Student: Which surface of this Hymenobacter thioredoxin does the antibody Fv cover?
The target: MTFVSQLSPPPHTTDTAVLLVLLPITTNDSRQQHRIRVALEQLQQQLSPAIRVLKIDEATHPAVVHSFHAQQLPACVLVRQGVELWRQQGLPDAENEVALLLSKLTYNDPTCTVS
The starting design: VH: EVQLQQSGTVLARPGTSVKMSCKASGYTFTNYDMHWVKQRPGQGLEWIGSIYPGDGETNYKQKFKGKAKLTAVTSASTAYMEVNSLTNEDSAVYYCTRSQSVLGLSYWGQGTLVTVSA VL: DIQMTQTTSSLSASLGDRVTIGCRASQDIGKALNWYQQKPDGAVRLLIYYTDLSGSGVPSRFSGSGSGTHFSLTISNLEQEDIGTYFCHQVFSEPTTFGSGTKLEIK

Predicted starting complex, target first:
């Protein structure tokens, strides 16, 4: 019997924004990790396909997390094409922040200018 | 638009120091690390170190500790690098580069050429 | 310090080819790996960050893959403007380090 692990395809040239959710070392509690994973999966469903949610743990990627210079963790940072568009302290709130996050993509549209 | 404008070419003598500048515009200077990268002629890229202008914290590759000094003047949105006790090994192009974070060096200055000769 | 190895120092290919450039880390760096292009005039550009995310204005023919210690940059449908030197860069820990570079030339 042969099971083939599903390989991630190479990224296509999508302009998909990424919401980076930065987690502190103290979230290694398995119950808390599970709650966060479920919440982020729900958020991902509401943000697709415009925003990809990506969790980054300080435990496994400390230099990456620390480079954002967040005052406190957890924090989230919205990035598009390597450019930070927005950030906040705390975990994202799926109930109230979907519209806010999507608005950050249109706010940075260079064709939308008011004199 | 983010721009990093570096100071011009330097011709220097061995044993002297050079201080080069990197003027930033188009973003909040104190919110992002500024990195410095060395490239000798025909060679690859070498990270020198970084400064966080928000608090002045610096990090250096070990070989550059005491050799390079990174500073920033927040009122002028300008980062500086001073390289002391110049030798031929210091002849290089020096880039300043701003990351969004360490995820990517998204913006690069045009480079400052330093040539050290007697 | 984490050493980054690009075993191919130069590569010659034809227009329209598919080219793959490899990079190996001396330890597990997760996905904290970037790719840069340096044009012959010295200008440096971010191509790929965090293994497989595209930088600003980067054509779709550039893609990245890998994790842990083995990483690749793939250029499909090679164009004349792709001439340059390609560097991998680990950002897992300080000091951050670059590979030695792979120079790409068009036959």
């Amino acid at each position: 019997m042969t099971f083939v692990s599903q390989l991630s395809p190479p990224p296509h040239t999508t302009d998909t924004a990424v919401l980076l959710v930065l987690l502190p070392i103290t979230t290694n509690d398995s119950r808390q990790q599970h709650r966060i994973r479920v919440a982020l999966e729900q958020l991902q469903q509401q943000l697709s396909p415009a925003i990809r949610v990506l969790k980054i743990d300080e435990a496994t990627h400390p230099a990456v997390v620390h480079s954002f210079h967040a005052q406190q963790l957890p924090a989230c940072v919205l990035v598009r094409q390597g450019v930070e568009l927005w950030r906040q302290q705390g975990l994202p709130d799926a109930e109230n922040e979907v519209a806010l996050l999507l608005s950050k993509l249109t706010y940075n549209d260079p064709t939308c200018t008011v004199s | 638009e983010v721009q990093l404008q570096q100071s011009g070419t330097v011709l220097a003598r061995p044993g002297t120091s050079v201080k080069m500048s990197c003027k930033a515009s188009g973003y909040t200077f104190t919110n992002y690390d500024m990195h410095w990268v060395k490239q000798r002629p025909g060679q690859g890229l070498e990270w020198i170190g970084s400064i966080y202008p928000g608090d002045g914290e610096t990090n250096y590759k070990q070989k550059f500790k005491g050799k390079a000094k990174l500073t920033a003047v927040t009122s002028a949105s300008t980062a500086y690098m001073e390289v002391n006790s110049l030798t031929n090994e210091d002849s290089a192009v020096y880039y300043c580069t701003r990351s969004q974070s360490v995820l990517g060096l998204s913006y690069w200055g045009q480079g400052t050429l330093v040539t050290v000769s007697a | 310090d984490i050493q980054m190895t690009q075993t191919t120092s130069s590569l010659s290919a034809s227009l329209g080819d598919r080219v793959t450039i490899g990079c190996r880390a001396s330890q597990d760096i997760g996905k904290a790996l970037n790719w840069y292009q340096q044009k012959p005039d010295g200008a440096v550009r971010l191509l790929i960050y965090y293994t497989d995310l595209s930088g600003s204005g980067v054509p779709s023919r550039f893609s990245g893959s890998g994790s842990g210690t083995h990483f690749s940059l793939t250029i499909s449908n090679l164009e004349q403007e792709d001439i340059g030197t390609y560097f991998c860069h680990q950002v897992f820990s300080e000091p951050t380090t670059f590979g030695s570079g792979t120079k790409l030339e068009i036959k």

Tutor: It covers a helical stretch around A63 to F68, flanked by the loop histidines H61 and H69, along with nearby strands and the turn at Q81 and G82. Binder residues carry H: or L: for heavy or light chain, target residues have no prefix, and numbering is sequential along each chain. Every structure, and every verdict on binding, is computed rather than measured.

Student: Each trial is compared with the working design, the best so far. Is H:D33N worth pursuing for binding?

Tutor: No, it is predicted to bind worse. In CDR-H1, H:D33 hydrogen-bonds to H69 and rests against it, whereas the variant has no reliable pose. Asparagine is similar in size but neutral, so the histidine may prefer a charged acceptor.

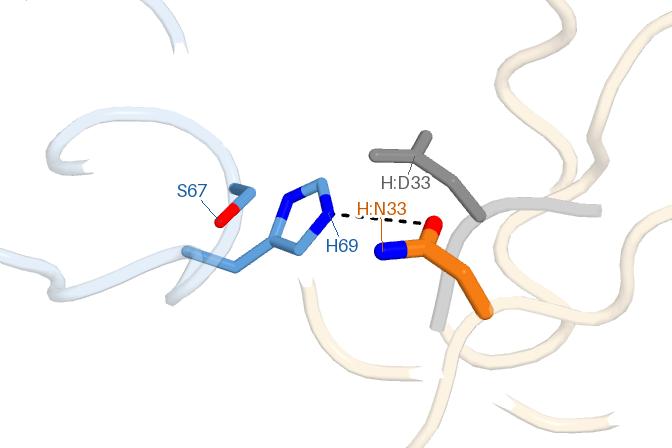
H:D33N near S67 and H69, with the old side chain gray, the new one orange and target residues blue. Here and below, any dashes link polar atoms that lie close in one sampled model; the text counts only contacts that most of the models share.

Student: What happens to binding with H:Y52F?

Tutor: It is expected to stay level. Either ring at this CDR-H2 position lies against H69, which suggests that the hydroxyl adds little. The tyrosine stays.

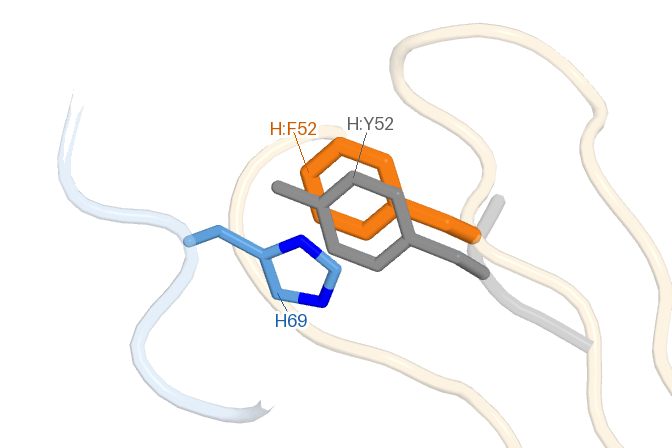
H:Y52F beside H69.

Student: Does L:K31D+L:E94Y weaken the interaction?

Tutor: No, the modelled interaction tightens, and both mutations enter the working design. L:E94 in CDR-L3 has no lasting contact, but the tyrosine reaches A63. L:31 only brushes H61, before and after. Meanwhile H:S101 picks up V79, and H:L103 trades F68 for A63 and S67. Covering the small, nonpolar A63 may help, but the credit belongs to the pair.

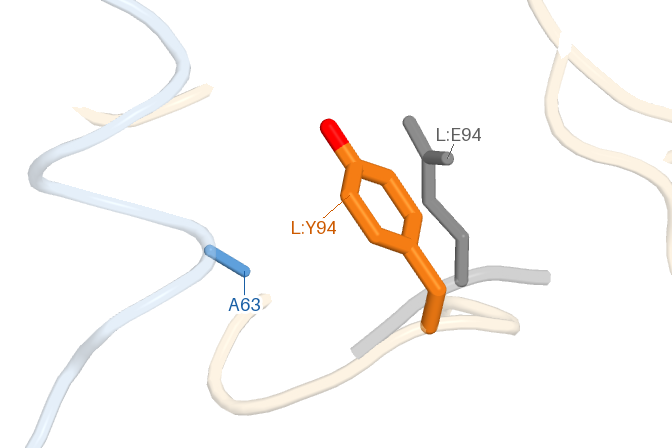
L:E94Y beside A63.

Student: Does L:G30S+L:Y49N+L:L53W lose or gain affinity?

Tutor: It loses a great deal of predicted affinity, and its pose is uncertain. In the working design, L:G30 grazes H61 and L:L53 sits on V18. The framework residue L:Y49 covers V79, Q81 and G82 and hydrogen-bonds to the G82 backbone. Losing that ring or crowding V18 could each be costly.

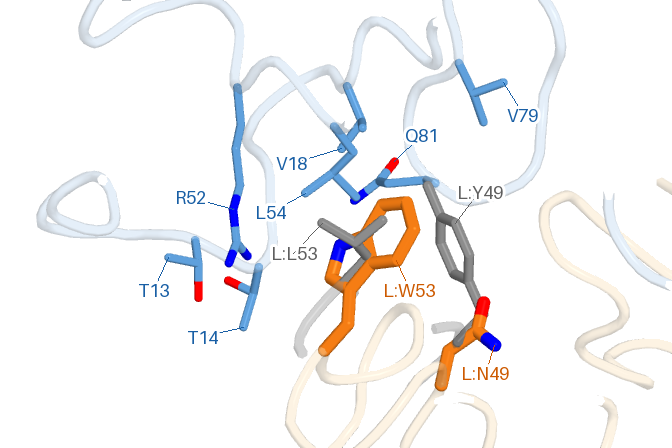
L:L53W and L:Y49N among T13, T14, V18, R52, L54, V79 and Q81.

Student: Is L:G30L worth pursuing?

Tutor: No, computed binding is worse. The CDR-L1 leucine presses on H61, which glycine hardly reaches, but L:Y49 loses V79 and L:Y50 loses I56. Nonpolar bulk here seems to cost packing elsewhere.

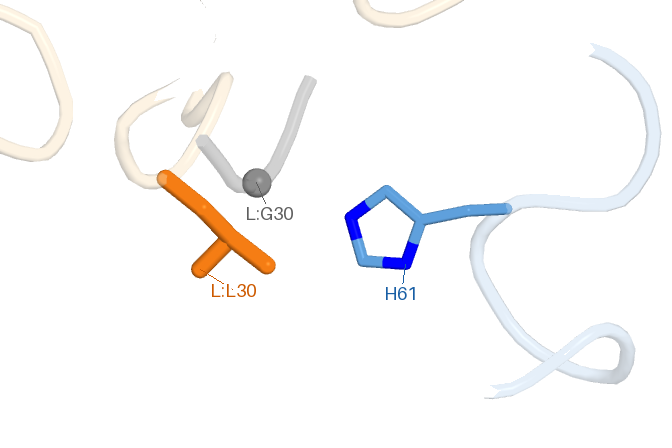
L:G30L beside H61.

Student: What does H:E57K+H:Q100D+L:Y94D do to binding?

Tutor: Binding is predicted to deteriorate sharply. H:57 has no stable contact either way. Shortening H:Q100 in CDR-H3 keeps G82 but gives up V83, and L:D94 scarcely reaches A63. New contacts from H:V102 to L20 and H:L103 to V64 don't compensate. Aspartates may be poor partners for these nonpolar spots, though neither is tested alone.

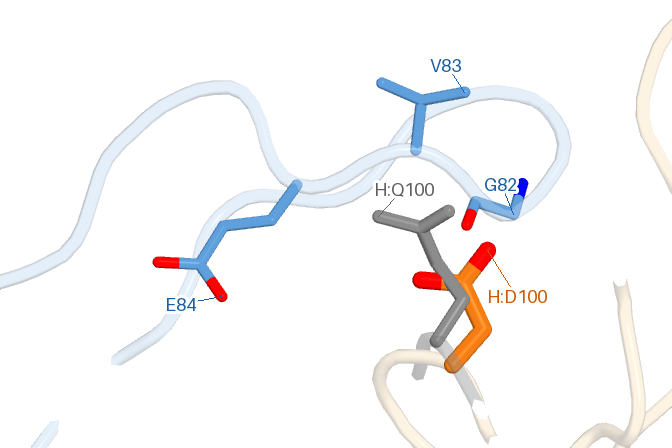
H:Q100D near G82, V83 and E84.

Student: Does H:S101K weaken the interaction?

Tutor: Yes, the prediction is much weaker, with no dependable pose. The small H:S101 nestles against F68 and V79, where a long, charged lysine probably struggles to fit.

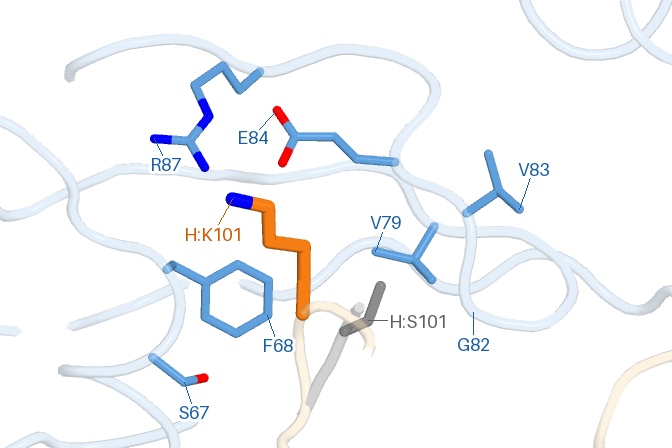
H:S101K among S67, F68, V79, G82, V83, E84 and R87.

Student: Is affinity lost or gained with H:L103T?

Tutor: It is predicted to be lost. Leucine touches A63 and S67, while threonine touches V64 and S67. H:Q100 gains a hydrogen bond to the G82 backbone and H:V102 reaches L20, so the contacts don't readily explain the loss. Perhaps the shorter, more polar side chain covers the helix less well.

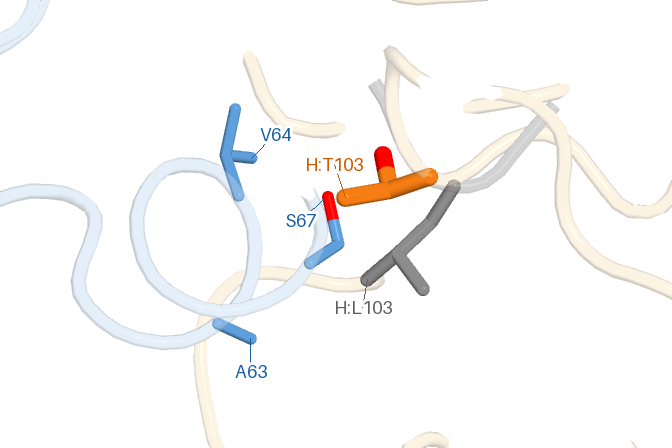
H:L103T near A63, V64 and S67.

Student: Is L:A32I+L:Y49K worth pursuing?

Tutor: No, it is expected to bind far worse, and it cannot be placed with confidence. L:A32 just skims H61 and V64, so isoleucine might crowd them. Lysine removes the ring lying across V79, Q81 and G82. Both replacements of L:Y49 accompany large losses, which implicates it without isolating it.

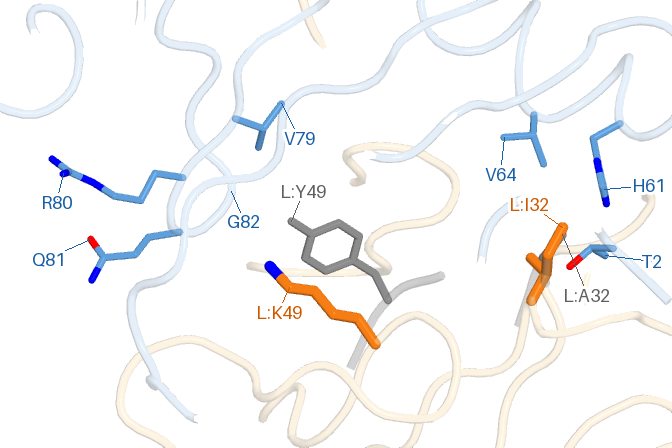
L:Y49K and L:A32I among T2, H61, V64, V79, R80, Q81 and G82.

Student: What happens to binding when the binder carries H:V102L?

Tutor: Predicted binding improves, and the mutation joins the working design. Valine touches V64, while leucine spans A63, V64 and S67 and hydrogen-bonds to S67 through its backbone. The pose shifts: H:Q100 leaves G82 to hydrogen-bond with E84, H:S101 trades V79 for S67, and H:L103 leaves A63. The longer nonpolar side chain probably fits the helix face better.

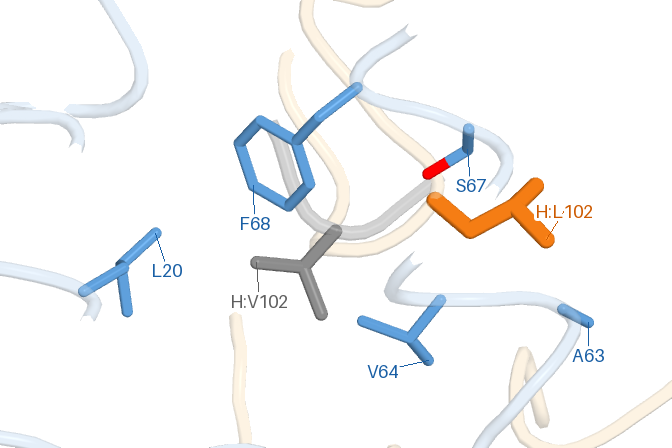
H:V102L among L20, A63, V64, S67 and F68.

Student: Does H:L105S+L:S54R+L:F92Y weaken the interaction?

Tutor: Yes, the modelled interaction weakens. L:S54 only grazes Q81, whereas arginine hydrogen-bonds to T14 and forms a salt bridge with D15. L:92 stays on H61, and H:105 makes no lasting contact in either form. The binder shifts, with H:Q100 trading E84 for F68, H:S101 losing S67 and H:L103 gaining V79. The cause is unclear, but a new salt bridge is no guarantee of a gain.

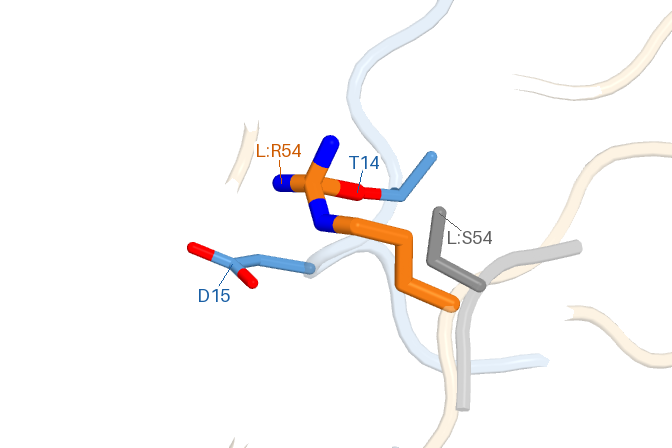
L:S54R near T14 and D15.

Student: Does H:L103Y lose or gain affinity?

Tutor: It loses heavily in the prediction. H:L103 now sits in a hydrophobic patch of L20, V64 and F68, but tyrosine lies on A63 and S67 instead. As the pose moves, H:L102 takes up L20, H:Q100 swaps E84 for G82, and H:S101 swaps S67 for V79. Given the threonine result, this position seems to suit a medium-sized aliphatic side chain.

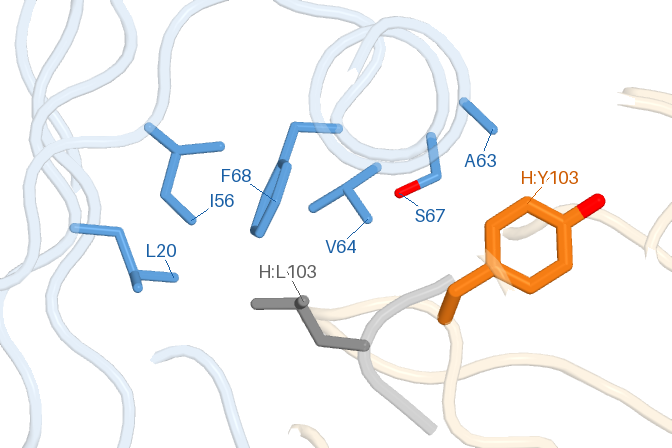
H:L103Y among L20, I56, A63, V64, S67 and F68.

Student: Is H:S101I+H:L103W+H:L105I worth pursuing?

Tutor: No, computed binding is far worse. H:I101 keeps F68 and exchanges S67 for V79 and G82. H:W103 leaves L20 and F68 to lie along A63, V64 and S67, hydrogen-bonding to the A63 backbone. H:105 still has no steady partner. In the altered pose, H:Q100 loses E84 and H:L102 trades A63 for L20. The loop may have too little room for this added bulk.

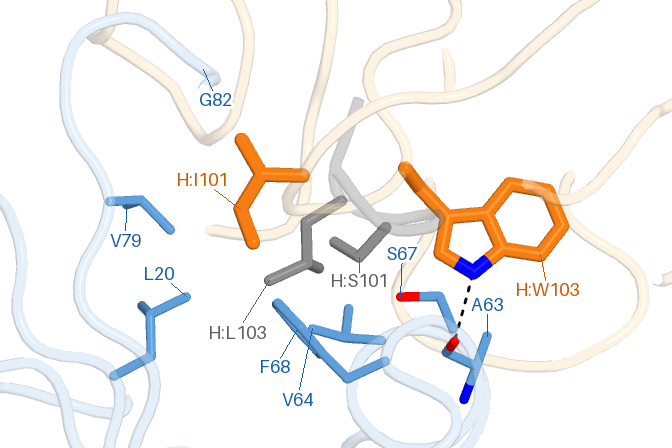
H:L103W and H:S101I among L20, A63, V64, S67, F68, V79 and G82.

Student: What happens to binding with H:S99G+L:Y94E+L:T96I?

Tutor: It is expected to stay level, so the working design stands. Neither H:99 nor L:96 holds a contact before or after, and restoring glutamate at L:94 removes the A63 contact. That contact may be dispensable, unless the other mutations offset its loss.

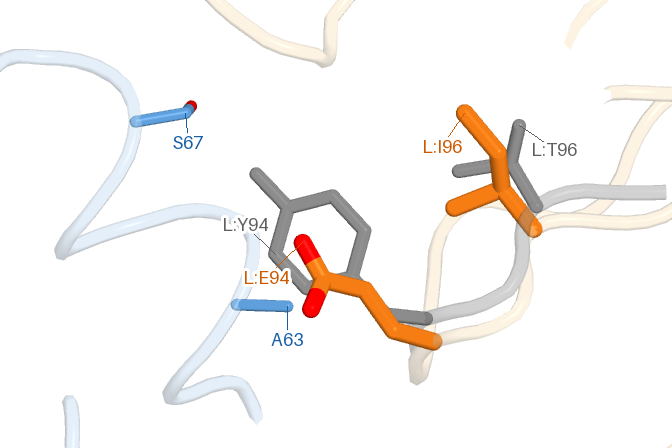
L:Y94E and L:T96I near A63 and S67.

Student: Does H:L102R+L:F92R weaken the interaction?

Tutor: Yes, the predicted interaction is far weaker, and no trustworthy pose emerges. Arginines replace both the leucine on A63, V64 and S67 and the ring against H61. Burying charge at either site is probably costly.

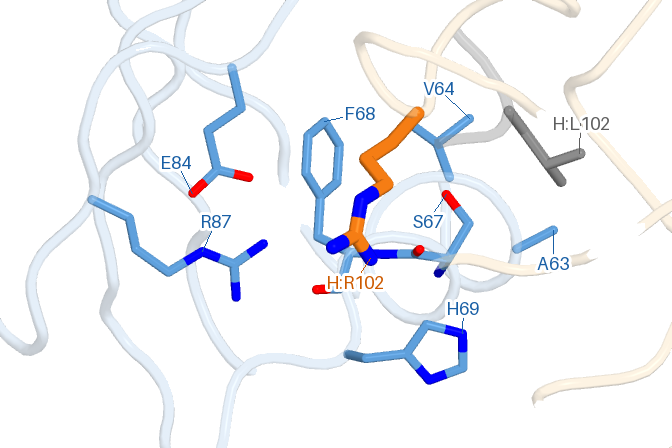
H:L102R, with the variant laid onto the earlier design's pose, among A63, V64, S67, F68, H69, E84 and R87.

Student: Is affinity lost or gained with H:Y52D+H:L102V?

Tutor: Much of the predicted affinity is lost. H:D52 still touches H69, but without a ring's broad face. H:V102 touches V64 and F68, giving up A63 and S67, including the backbone hydrogen bond. The pose shifts and L:F92 gains T60, while H:Q100 packs less against E84, H:S101 loses S67 and H:L103 loses L20. This undoes an earlier gain, and the missing ring may add to the damage.

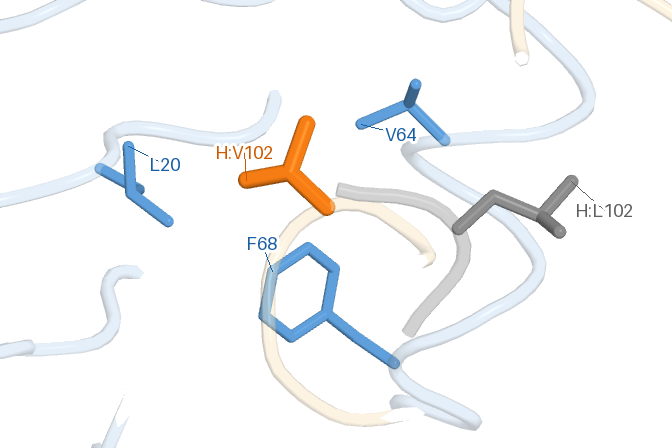
H:L102V near L20, V64 and F68, with the old binder laid onto the new pose.

Student: Is L:Y94F worth pursuing?

Tutor: Not for binding, which is predicted to be unchanged, so tyrosine stays. Both rings rest on A63. The pose shifts, with H:Q100 exchanging E84 for a hydrogen bond to the G82 backbone and H:S101 moving from S67 to V79. The two arrangements appear about equally good.

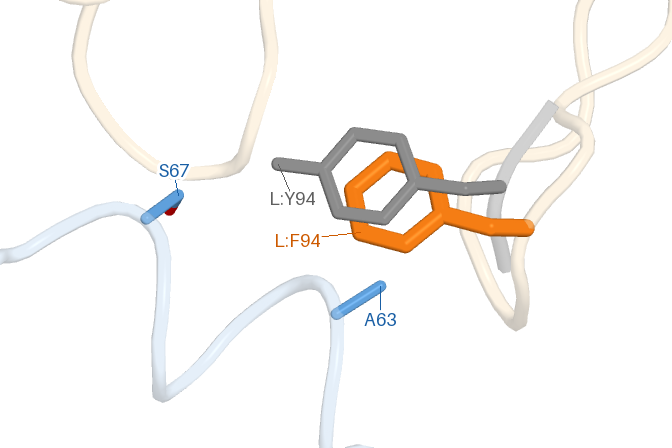
L:Y94F near A63 and S67.

Student: What happens to binding with H:G104N+L:G30D+L:P95S?

Tutor: Predicted binding improves greatly, and all three are kept. H:G104 has no steady contact, but asparagine hydrogen-bonds to the G82 backbone. L:D30 rests against H61 and hydrogen-bonds to it, which neither glycine nor leucine side chains can do. L:95 has no lasting contact either way. The pose shifts, again taking H:Q100 from E84 to G82 and H:S101 from S67 to V79. The new hydrogen bonds are a plausible explanation, though no mutation is isolated.

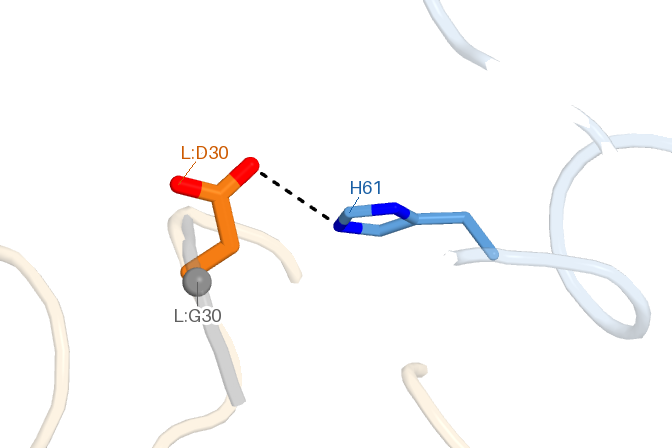
L:G30D beside H61.

Student: Which design is best overall?

Tutor: That one, carrying H:V102L+H:G104N+L:G30D+L:K31D+L:E94Y+L:P95S. It is predicted to bind far better than the start, with a confidently modelled interface.
Its sequence: VH: EVQLQQSGTVLARPGTSVKMSCKASGYTFTNYDMHWVKQRPGQGLEWIGSIYPGDGETNYKQKFKGKAKLTAVTSASTAYMEVNSLTNEDSAVYYCTRSQSLLNLSYWGQGTLVTVSA VL: DIQMTQTTSSLSASLGDRVTIGCRASQDIDDALNWYQQKPDGAVRLLIYYTDLSGSGVPSRFSGSGSGTHFSLTISNLEQEDIGTYFCHQVFSYSTTFGSGTKLEIK

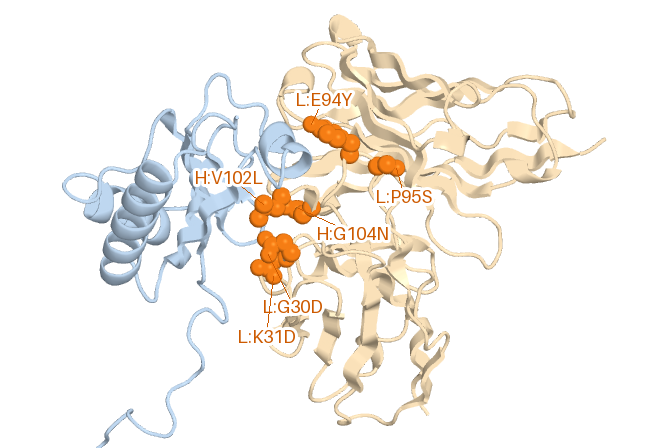
The whole final complex, with the target pale blue, the binder pale orange and side chains that differ from the start as orange spheres.

Student: So what does this target want from a binder?

Tutor: The predictions favor a compact CDR-H3 against the hydrophobic patch and helix: a small serine at H:101 and leucines at H:102 and H:103. In the final pose, H:S101 touches F68 and V79, H:L102 touches L20 and F68, and H:L103 touches S67.

Around that core, they favor an aspartate and an aromatic ring at each flanking histidine: H:D33 and H:Y52 at H69, and L:D30 and L:F92 at H61. The backbone of the Q81 and G82 turn takes hydrogen bonds from H:Q100, H:N104, L:Y49 and L:S56. L:Y50 and L:L53 cover L54 and V18, and L:D52 forms a salt bridge with R52, though these are not tested individually. L:94 looks more tolerant, even though its tyrosine ends up on A63 and hydrogen-bonded to H66.

The predictions disfavor lysine at H:101, threonine or a large ring at H:103, asparagine at H:33 and leucine at L:30. With less certainty, because other mutations come along, they also argue against replacing L:Y49 or putting arginine at H:102 or L:92.